Designing a minibinder against RelE

The target is the addiction module toxin RelE.

Target sequence: MKNKIHYSPESRRDLDDIWDYIVLEPQNRSAAERVIDHIMNAVDPLKNFAEMGTPLSSIADVGTGYRFLVSGNYMVFYRVQGCDVYIDRVLYGRSDYMSSLFKDSLREETTE

Starting binder: DELEKIIKSLEKFLSDSNDEEVAKLAKKIFEMVKNGDPSKEEIKKAIKKLKKATKDKSNPIIDILIFQALRMLQ

The predicted pose of the binder on its target:
């Protein structure tokens, strides 16, 4: 049984804001399309495997029920309720911040 | 209390900020929630002030934690 993906009003606004920022320069329309496509393509597998995203608790010390995916410079925050997957926010994260966050989480599980 | 845990996590992430005002505000909110008896509206107002103070810092972890805190207060 496949999960159903729901984009919240906030996440839809986030995607619109991403689009609007990129197309401030008209020649960037193709880049904007690719960015939005990559985000939505990163989300599509949640239809079959909602737990593939990283738990937010792994980096924030809080049992919130959120998981996240990374698509380029964007984090997609979602939560799962039964067979429903709610995409609540799509937020910009610089790649250096995201590398640091991943590294710290993985390091806690390994000996240094 | 889940809200208290979220505010503590915000304080942790903001303590490494080079913005002392933001770090002080986050600490103040945590102490309010942990040790006070604030109304729901007092907490919401303080978190919205924190949201405004952090919007130029573009940190998605801060943003989702603020979003979650405000959702719990709806």
């Amino acid at each position: 049984m496949k999960n159903k993906i729901h984009y919240s009003p906030e996440s839809r606004r986030d995607l619109d804001d991403i689009w609007d920022y990129i197309v401030l320069e008209p020649q960037n329309r193709s880049a904007a399309e690719r960015v939005i496509d990559h985000i939505m393509n990163a989300v599509d597998p949640l239809k079959n495997f909602a737990e593939m995203g990283t738990p937010l608790s792994s980096i924030a010390d809080v049992g919130t029920g959120y998981r996240f995916l990374v698509s380029g410079n964007y984090m997609v925050f979602y939560r799962v309720q039964g067979c429903d997957v709610y995409i609540d926010r799509v937020l910009y994260g610089r790649s250096d911040y995201m590398s640091s966050l991943f590294k710290d989480s993985l390091r806690e599980e390994t000996t240094e | 209390d889940e809200l208290e845990k979220i505010i503590k996590s915000l304080e942790k992430f903001l303590s490494d900020s080079n913005d002392e005002e933001v770090a002080k505000l986050a600490k103040k909110i945590f102490e309010m929630v942990k040790n006070g008896d604030p109304s729901k509206e007092e907490i919401k107002k303080a978190i919205k002030k924190l949201k405004k103070a952090t919007k130029d810092k573009s940190n998605p972890i801060i943003d989702i934690l603020i979003f979650q805190a405000l959702r719990m207060l709806q």

Every structure and change in binding described here comes from computer prediction, not laboratory measurement.

Problem: Describe the change in predicted affinity resulting from the binder swaps L25F and S58K.

Solution: Predicted affinity holds steady. Position 25, in helix 2, makes no lasting target contact as leucine or phenylalanine. Loop residue 58 only grazes the target near Y92 as serine or lysine. The starting binder remains the template, the best design so far, from which each variant is made.

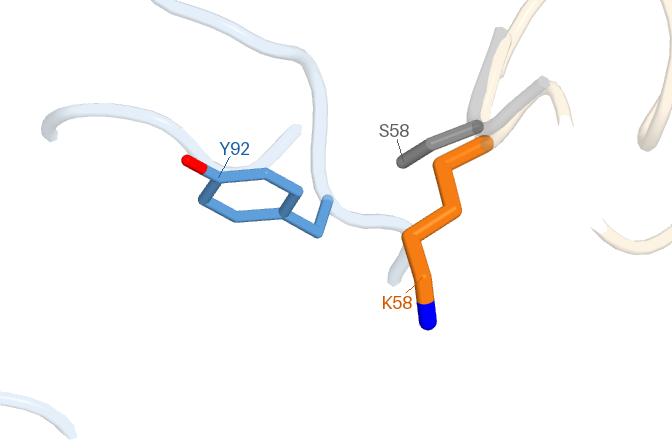
S58K beside target Y92, with the old side chain gray, the new one orange and target residues blue. The close-ups each come from a single predicted structure, whose polar contacts are dashed; only those that persist from model to model count as bonds in the text.

Problem: Might the F13K, I64A, F67T variant be expected to bind more poorly?

Solution: Yes, far poorer binding is expected, and no reliable complex emerges. In the template, helix 1 residue F13 rests on target I59 and A60. From helix 4, I64 meets target L56, Y66, F77 and R89, while F67 meets target E10, D88 and R89. Losing so much nonpolar surface at once probably explains the result.

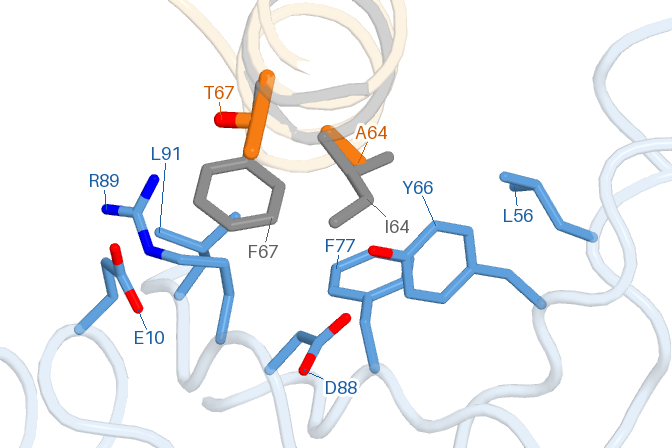
I64A and F67T overlaid on the template's pose, near target L56, Y66, F77 and R89.

Problem: If E2N, Q68Y and R71I were made, would you expect a stronger or weaker binder?

Solution: Much weaker, by prediction, with no dependable pose. The template's E2 only brushes target G63, but Q68 lies against target T64 and Y66, and R71 hydrogen-bonds to target Y66 and forms a salt bridge with target D88. Isoleucine can do neither job, though tyrosine's bulk may also contribute.

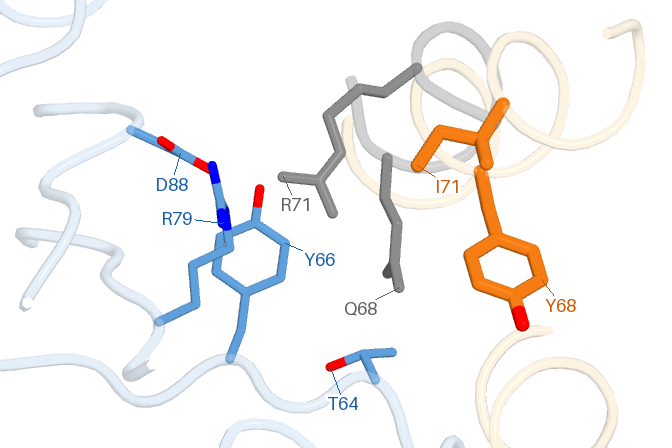
R71I and Q68Y overlaid on the template's pose, near target T64, Y66, R79 and D88.

Problem: Would the K5R, D63E, I64F variant be predicted to bind more weakly than the template, or more strongly?

Solution: More strongly, the prediction says, and it becomes the template. In helix 1, K5 hardly reaches target V62, whereas R5 hydrogen-bonds to its backbone and pairs with target D61, which binder K12 releases. The longer E63 keeps its contact with target L91 and adds a salt bridge to target R89. F64 sets an aromatic ring in isoleucine's former site, by target Y66 and F77. The swaps arrive together, so none earns sole credit.

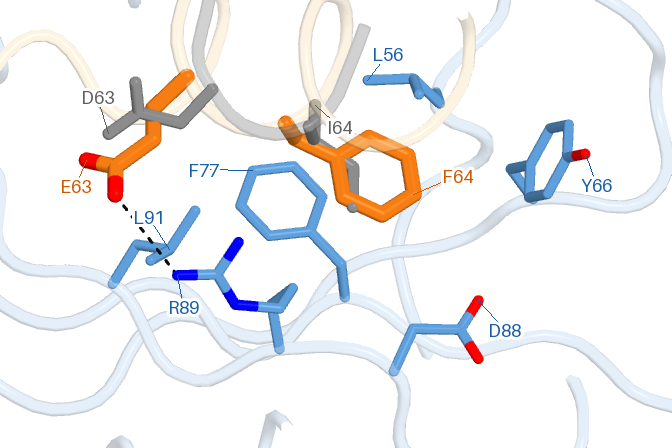
I64F and D63E among target L56, Y66, F77, R89 and L91.

Problem: Describe the change in predicted affinity resulting from I6V and E63R.

Solution: Predicted affinity falls sharply, and the binder's placement becomes uncertain. Binder I6 only skims target V62. The likelier cause is E63R, which puts a positive charge where glutamate pairs with the positive target R89.

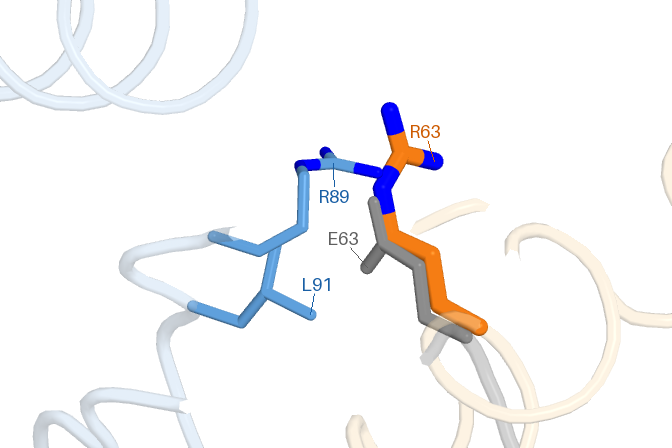
E63R overlaid on the template's pose, beside target R89 and L91.

Problem: Might the E2I, P60M, F64M variant be expected to bind more poorly?

Solution: No; predicted binding is similar, so the template stands. I2 loses glutamate's hydrogen bond to the backbone of target G63. In helix 4, M60 keeps proline's contacts with target M75, F77 and L91, leaves target Y92 and reaches target Y97 and L101. M64 covers much the same surface as phenylalanine. Flexible nonpolar side chains seem acceptable at both sites.

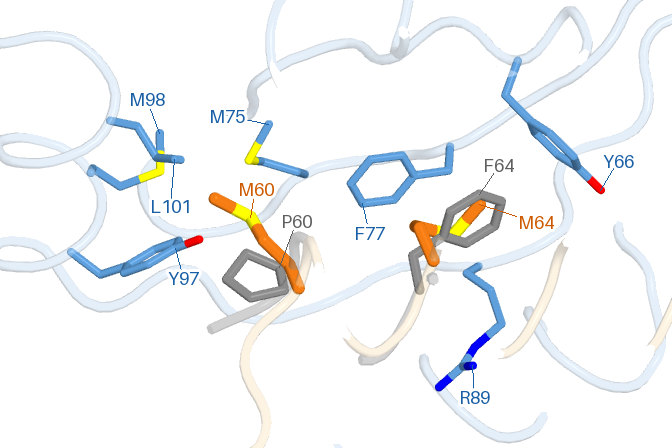
P60M and F64M among target Y66, M75, F77, Y97 and L101.

Problem: If F64N, F67N and Q68H were made, would you expect a stronger or weaker binder?

Solution: Far weaker in the prediction, which settles on no clear complex. Small polar asparagines replace the rings that cover target L56, Y66 and F77 (binder F64) and target E10 and R89 (binder F67), probably stripping away much hydrophobic contact. The glutamine that hydrogen-bonds to target Y66 is also replaced.

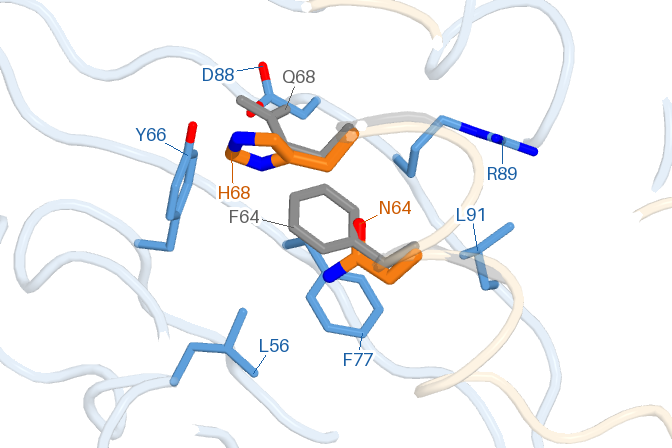
F64N and Q68H overlaid on the template's pose, near target L56, Y66 and F77.

Problem: Would the F13M, E63Y, R71I variant be predicted to bind more weakly than the template, or more strongly?

Solution: Much more weakly, as modelled, and no trustworthy pose is found. The swaps remove the ring on target A60 and the charges that pair with target R89 and D88. Their separate costs are unknown.

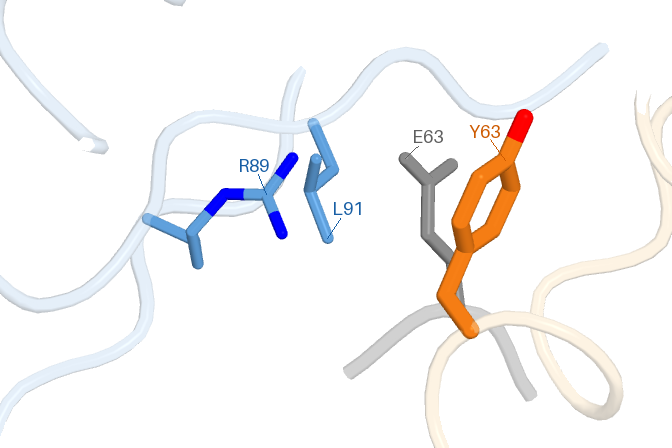
E63Y overlaid on the template's pose, beside target R89 and L91.

Problem: Describe the change in predicted affinity resulting from S17E and Q68I.

Solution: Predicted affinity rises, and both swaps enter the template. Position 17, in helix 1, goes from no steady contact to a light touch on target Y97. I68 gives up glutamine's hydrogen bond to target Y66 but still lies against it, and binder F64 now also meets target D88. A nonpolar neighbor may suit that tyrosine ring, although neither swap is tested alone.

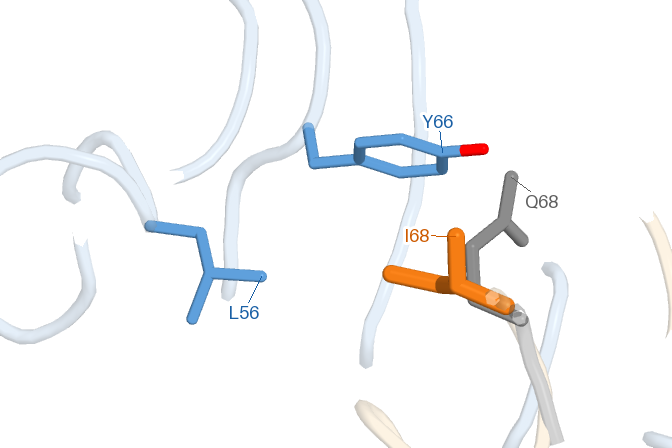
Q68I beside target L56 and Y66.

Problem: Might the E2Y, I68L, R71L variant be expected to bind more poorly?

Solution: Yes, much poorer binding is expected, and the binder docks differently. Y2 moves from target V62 and G63 to Y66, F77 and D88. L68 leaves target Y66 for M98 and F102, and L71 lands by target N73, G93 and M98. Loss of R71's salt bridge to target D88 again accompanies a large drop, suggesting that it helps anchor helix 4.

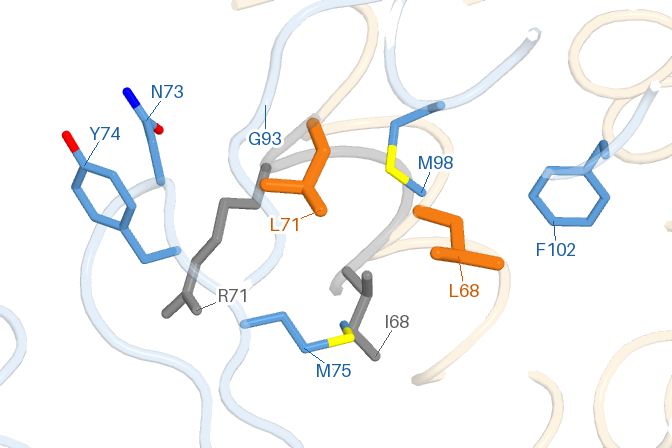
R71L and I68L near target N73, G93, M98 and F102, with the template overlaid on the variant's pose.

Problem: If R5K, E63D and F64I were made, would you expect a stronger or weaker binder?

Solution: Much weaker, as modelled. These swaps restore the starting residues. K5 barely reaches target D61, and I64 keeps target F77 and gains M75 but loses L56, Y66, D88 and R89. D63 still pairs with target R89, so positions 5 and 64 look like the larger influences.

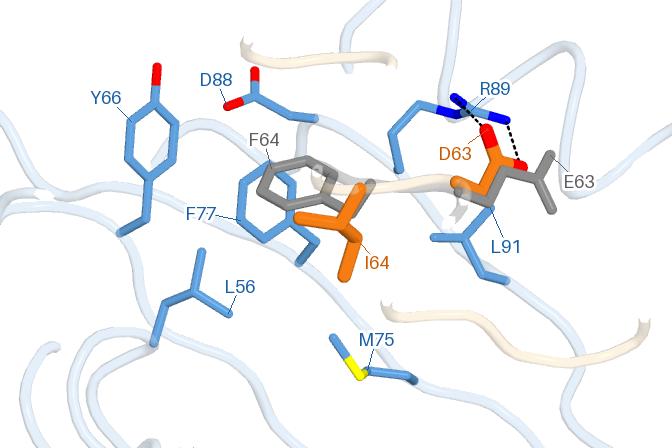
F64I and E63D among target Y66, M75, F77, R89 and L91.

Problem: Would the S15K, E20L, M72E variant be predicted to bind more weakly than the template, or more strongly?

Solution: More strongly, by prediction, making it the new template. These positions, in helices 1, 2 and 4, have no steady target contact before or after, so the contacts do not explain the gain.

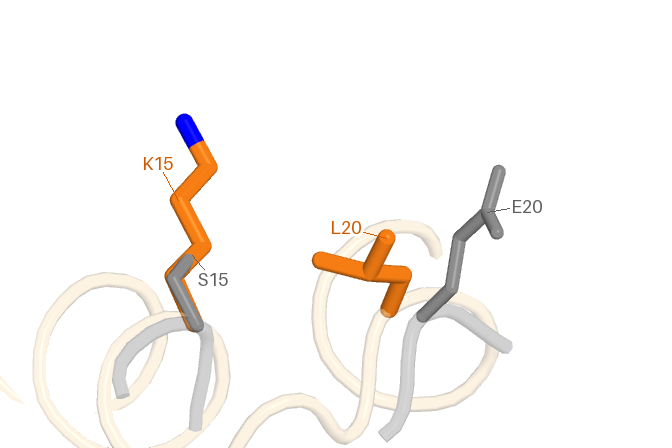
S15K and E20L, with no target residue close enough to draw.

Problem: Describe the change in predicted affinity resulting from E63H and I68V.

Solution: Predicted affinity holds steady, and the template is kept. V68 still rests on target Y66. H63 loses the salt bridge to target R89 and only grazes target L91, while binder N59 gains a hydrogen bond to target Y97. That salt bridge therefore appears dispensable here.

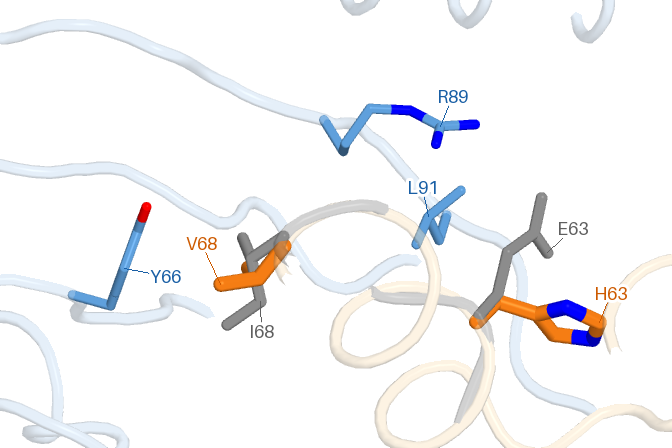
E63H and I68V near target Y66, R89 and L91.

Problem: Might the F13Y, K57V, S58K variant be expected to bind more poorly?

Solution: Yes, far poorer binding is expected. Y13 trades phenylalanine's packing on target I59 and A60 for a hydrogen bond to the I59 backbone. In the binder's loop, V57 loses a backbone hydrogen bond to target Y97, and K58 shifts from target Y92 and R94 to Y97. S58K was tolerated earlier, so suspicion falls more on the other swaps.

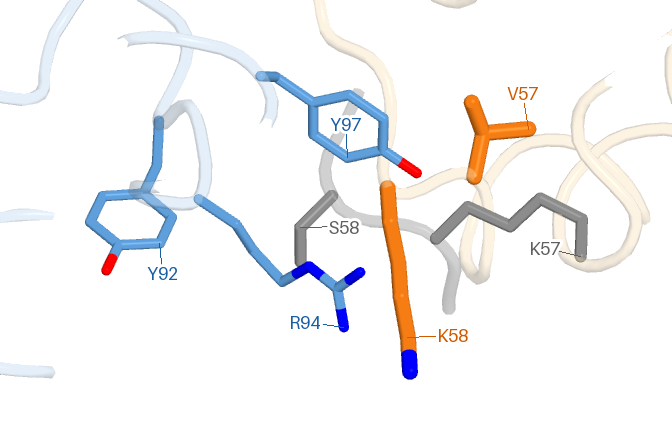
S58K and K57V near target Y92, R94 and Y97.

Problem: If D56F and I61V were made, would you expect a stronger or weaker binder?

Solution: Neither; predicted binding is comparable, and the template stays. Loop position 56 has no lasting contact either way. In helix 4, the smaller V61 keeps target I59 and M75, loses F77 and L101, and gains Y97. This nonpolar site seems to tolerate a slight trim.

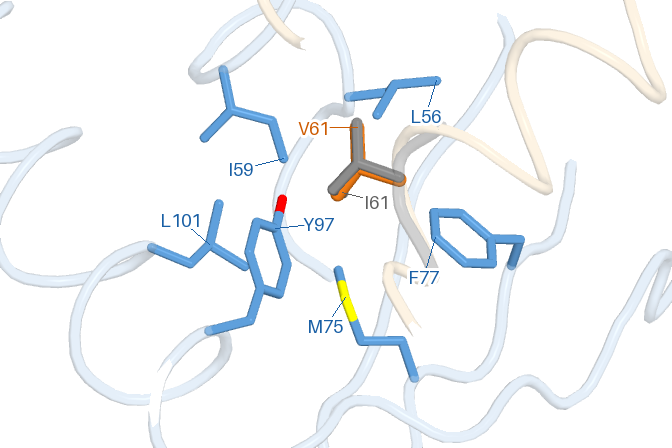
I61V among target I59, M75, F77, Y97 and L101.

Problem: Would the L3I, F13Y, V22A variant be predicted to bind more weakly than the template, or more strongly?

Solution: Far more weakly, the prediction suggests. Binder positions 3 and 22 make no steady target contact, though they could affect folding. Y13 leaves target I59 and A60, and binder E2 and R5 lose their bonds to the target loop spanning D61 to G63. With F13Y again part of a large drop, the added hydroxyl may suit this nonpolar contact poorly.

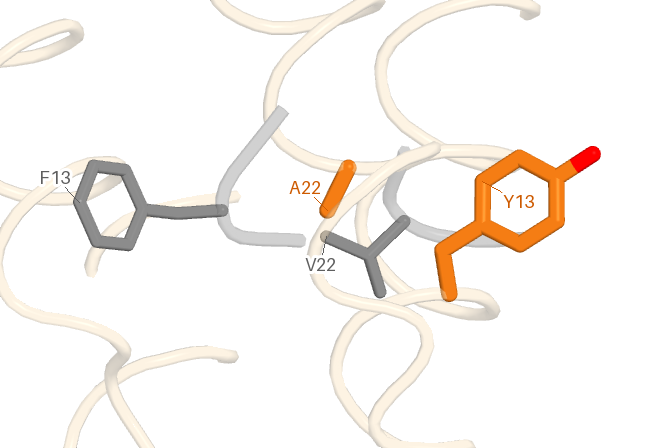
F13Y and V22A, with the template overlaid on the variant's pose and no target residue close enough to draw.

Problem: Describe the change in predicted affinity resulting from S9F and E17Y.

Solution: Predicted affinity falls. In helix 1, S9 hydrogen-bonds to the backbone of target D61, whereas F9 rests on target A60. Binder F13 loses target A60 and R5 loses target V62, suggesting that the new ring crowds its neighbors. Y17 only grazes target Y97, which glutamate presses against.

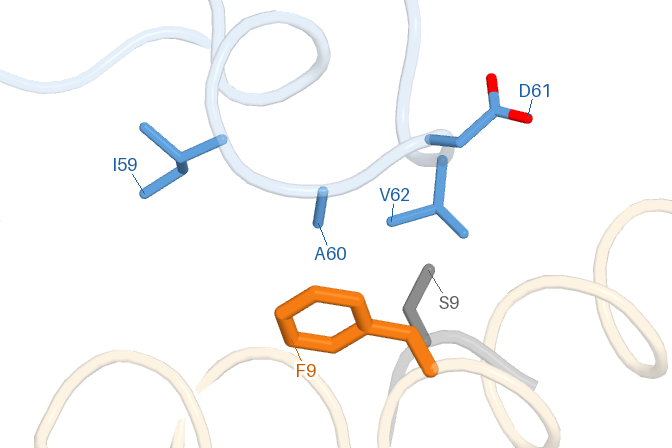
S9F beside target I59, A60, D61 and V62.

The best design carries K5R, S15K, S17E, E20L, D63E, I64F, Q68I and M72E. It is predicted to bind far better than the start, with a confidently modelled interface.

Final binder: DELERIIKSLEKFLKDENDLEVAKLAKKIFEMVKNGDPSKEEIKKAIKKLKKATKDKSNPIIEFLIFIALRELQ

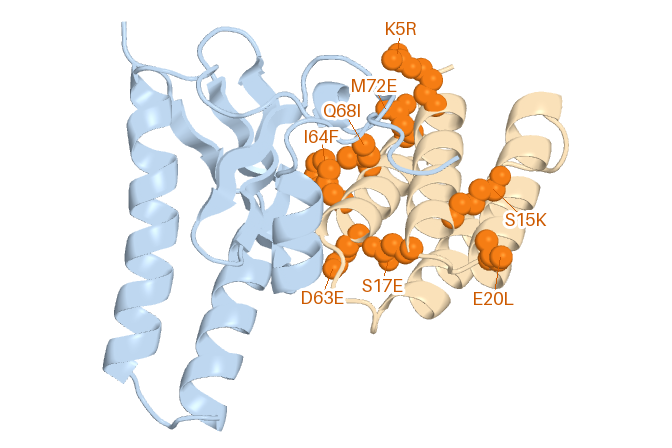
The whole final complex, with the target pale blue, the binder pale orange and side chains that differ from the start as orange spheres.

The predictions favor a binder whose helix 4 lays nonpolar side chains across the target's strands: proline or methionine at 60 and isoleucine or valine at 61 near target M75, phenylalanine or methionine at 64 on target L56, Y66 and F77, phenylalanine at 67 by target E10 and R89, and isoleucine or valine at 68 on target Y66. They also favor R71 facing target D88, and glutamate at 63 by target R89, though histidine is tolerated. Helix 1 does best holding the target's I59 to G63 stretch with R5, a small hydrogen-bonding S9 and F13.

Judging from combined swaps, the predictions disfavor small or polar residues at binder positions 64 and 67, arginine or tyrosine at 63, a bulky ring at 9, and replacing F13 or R71.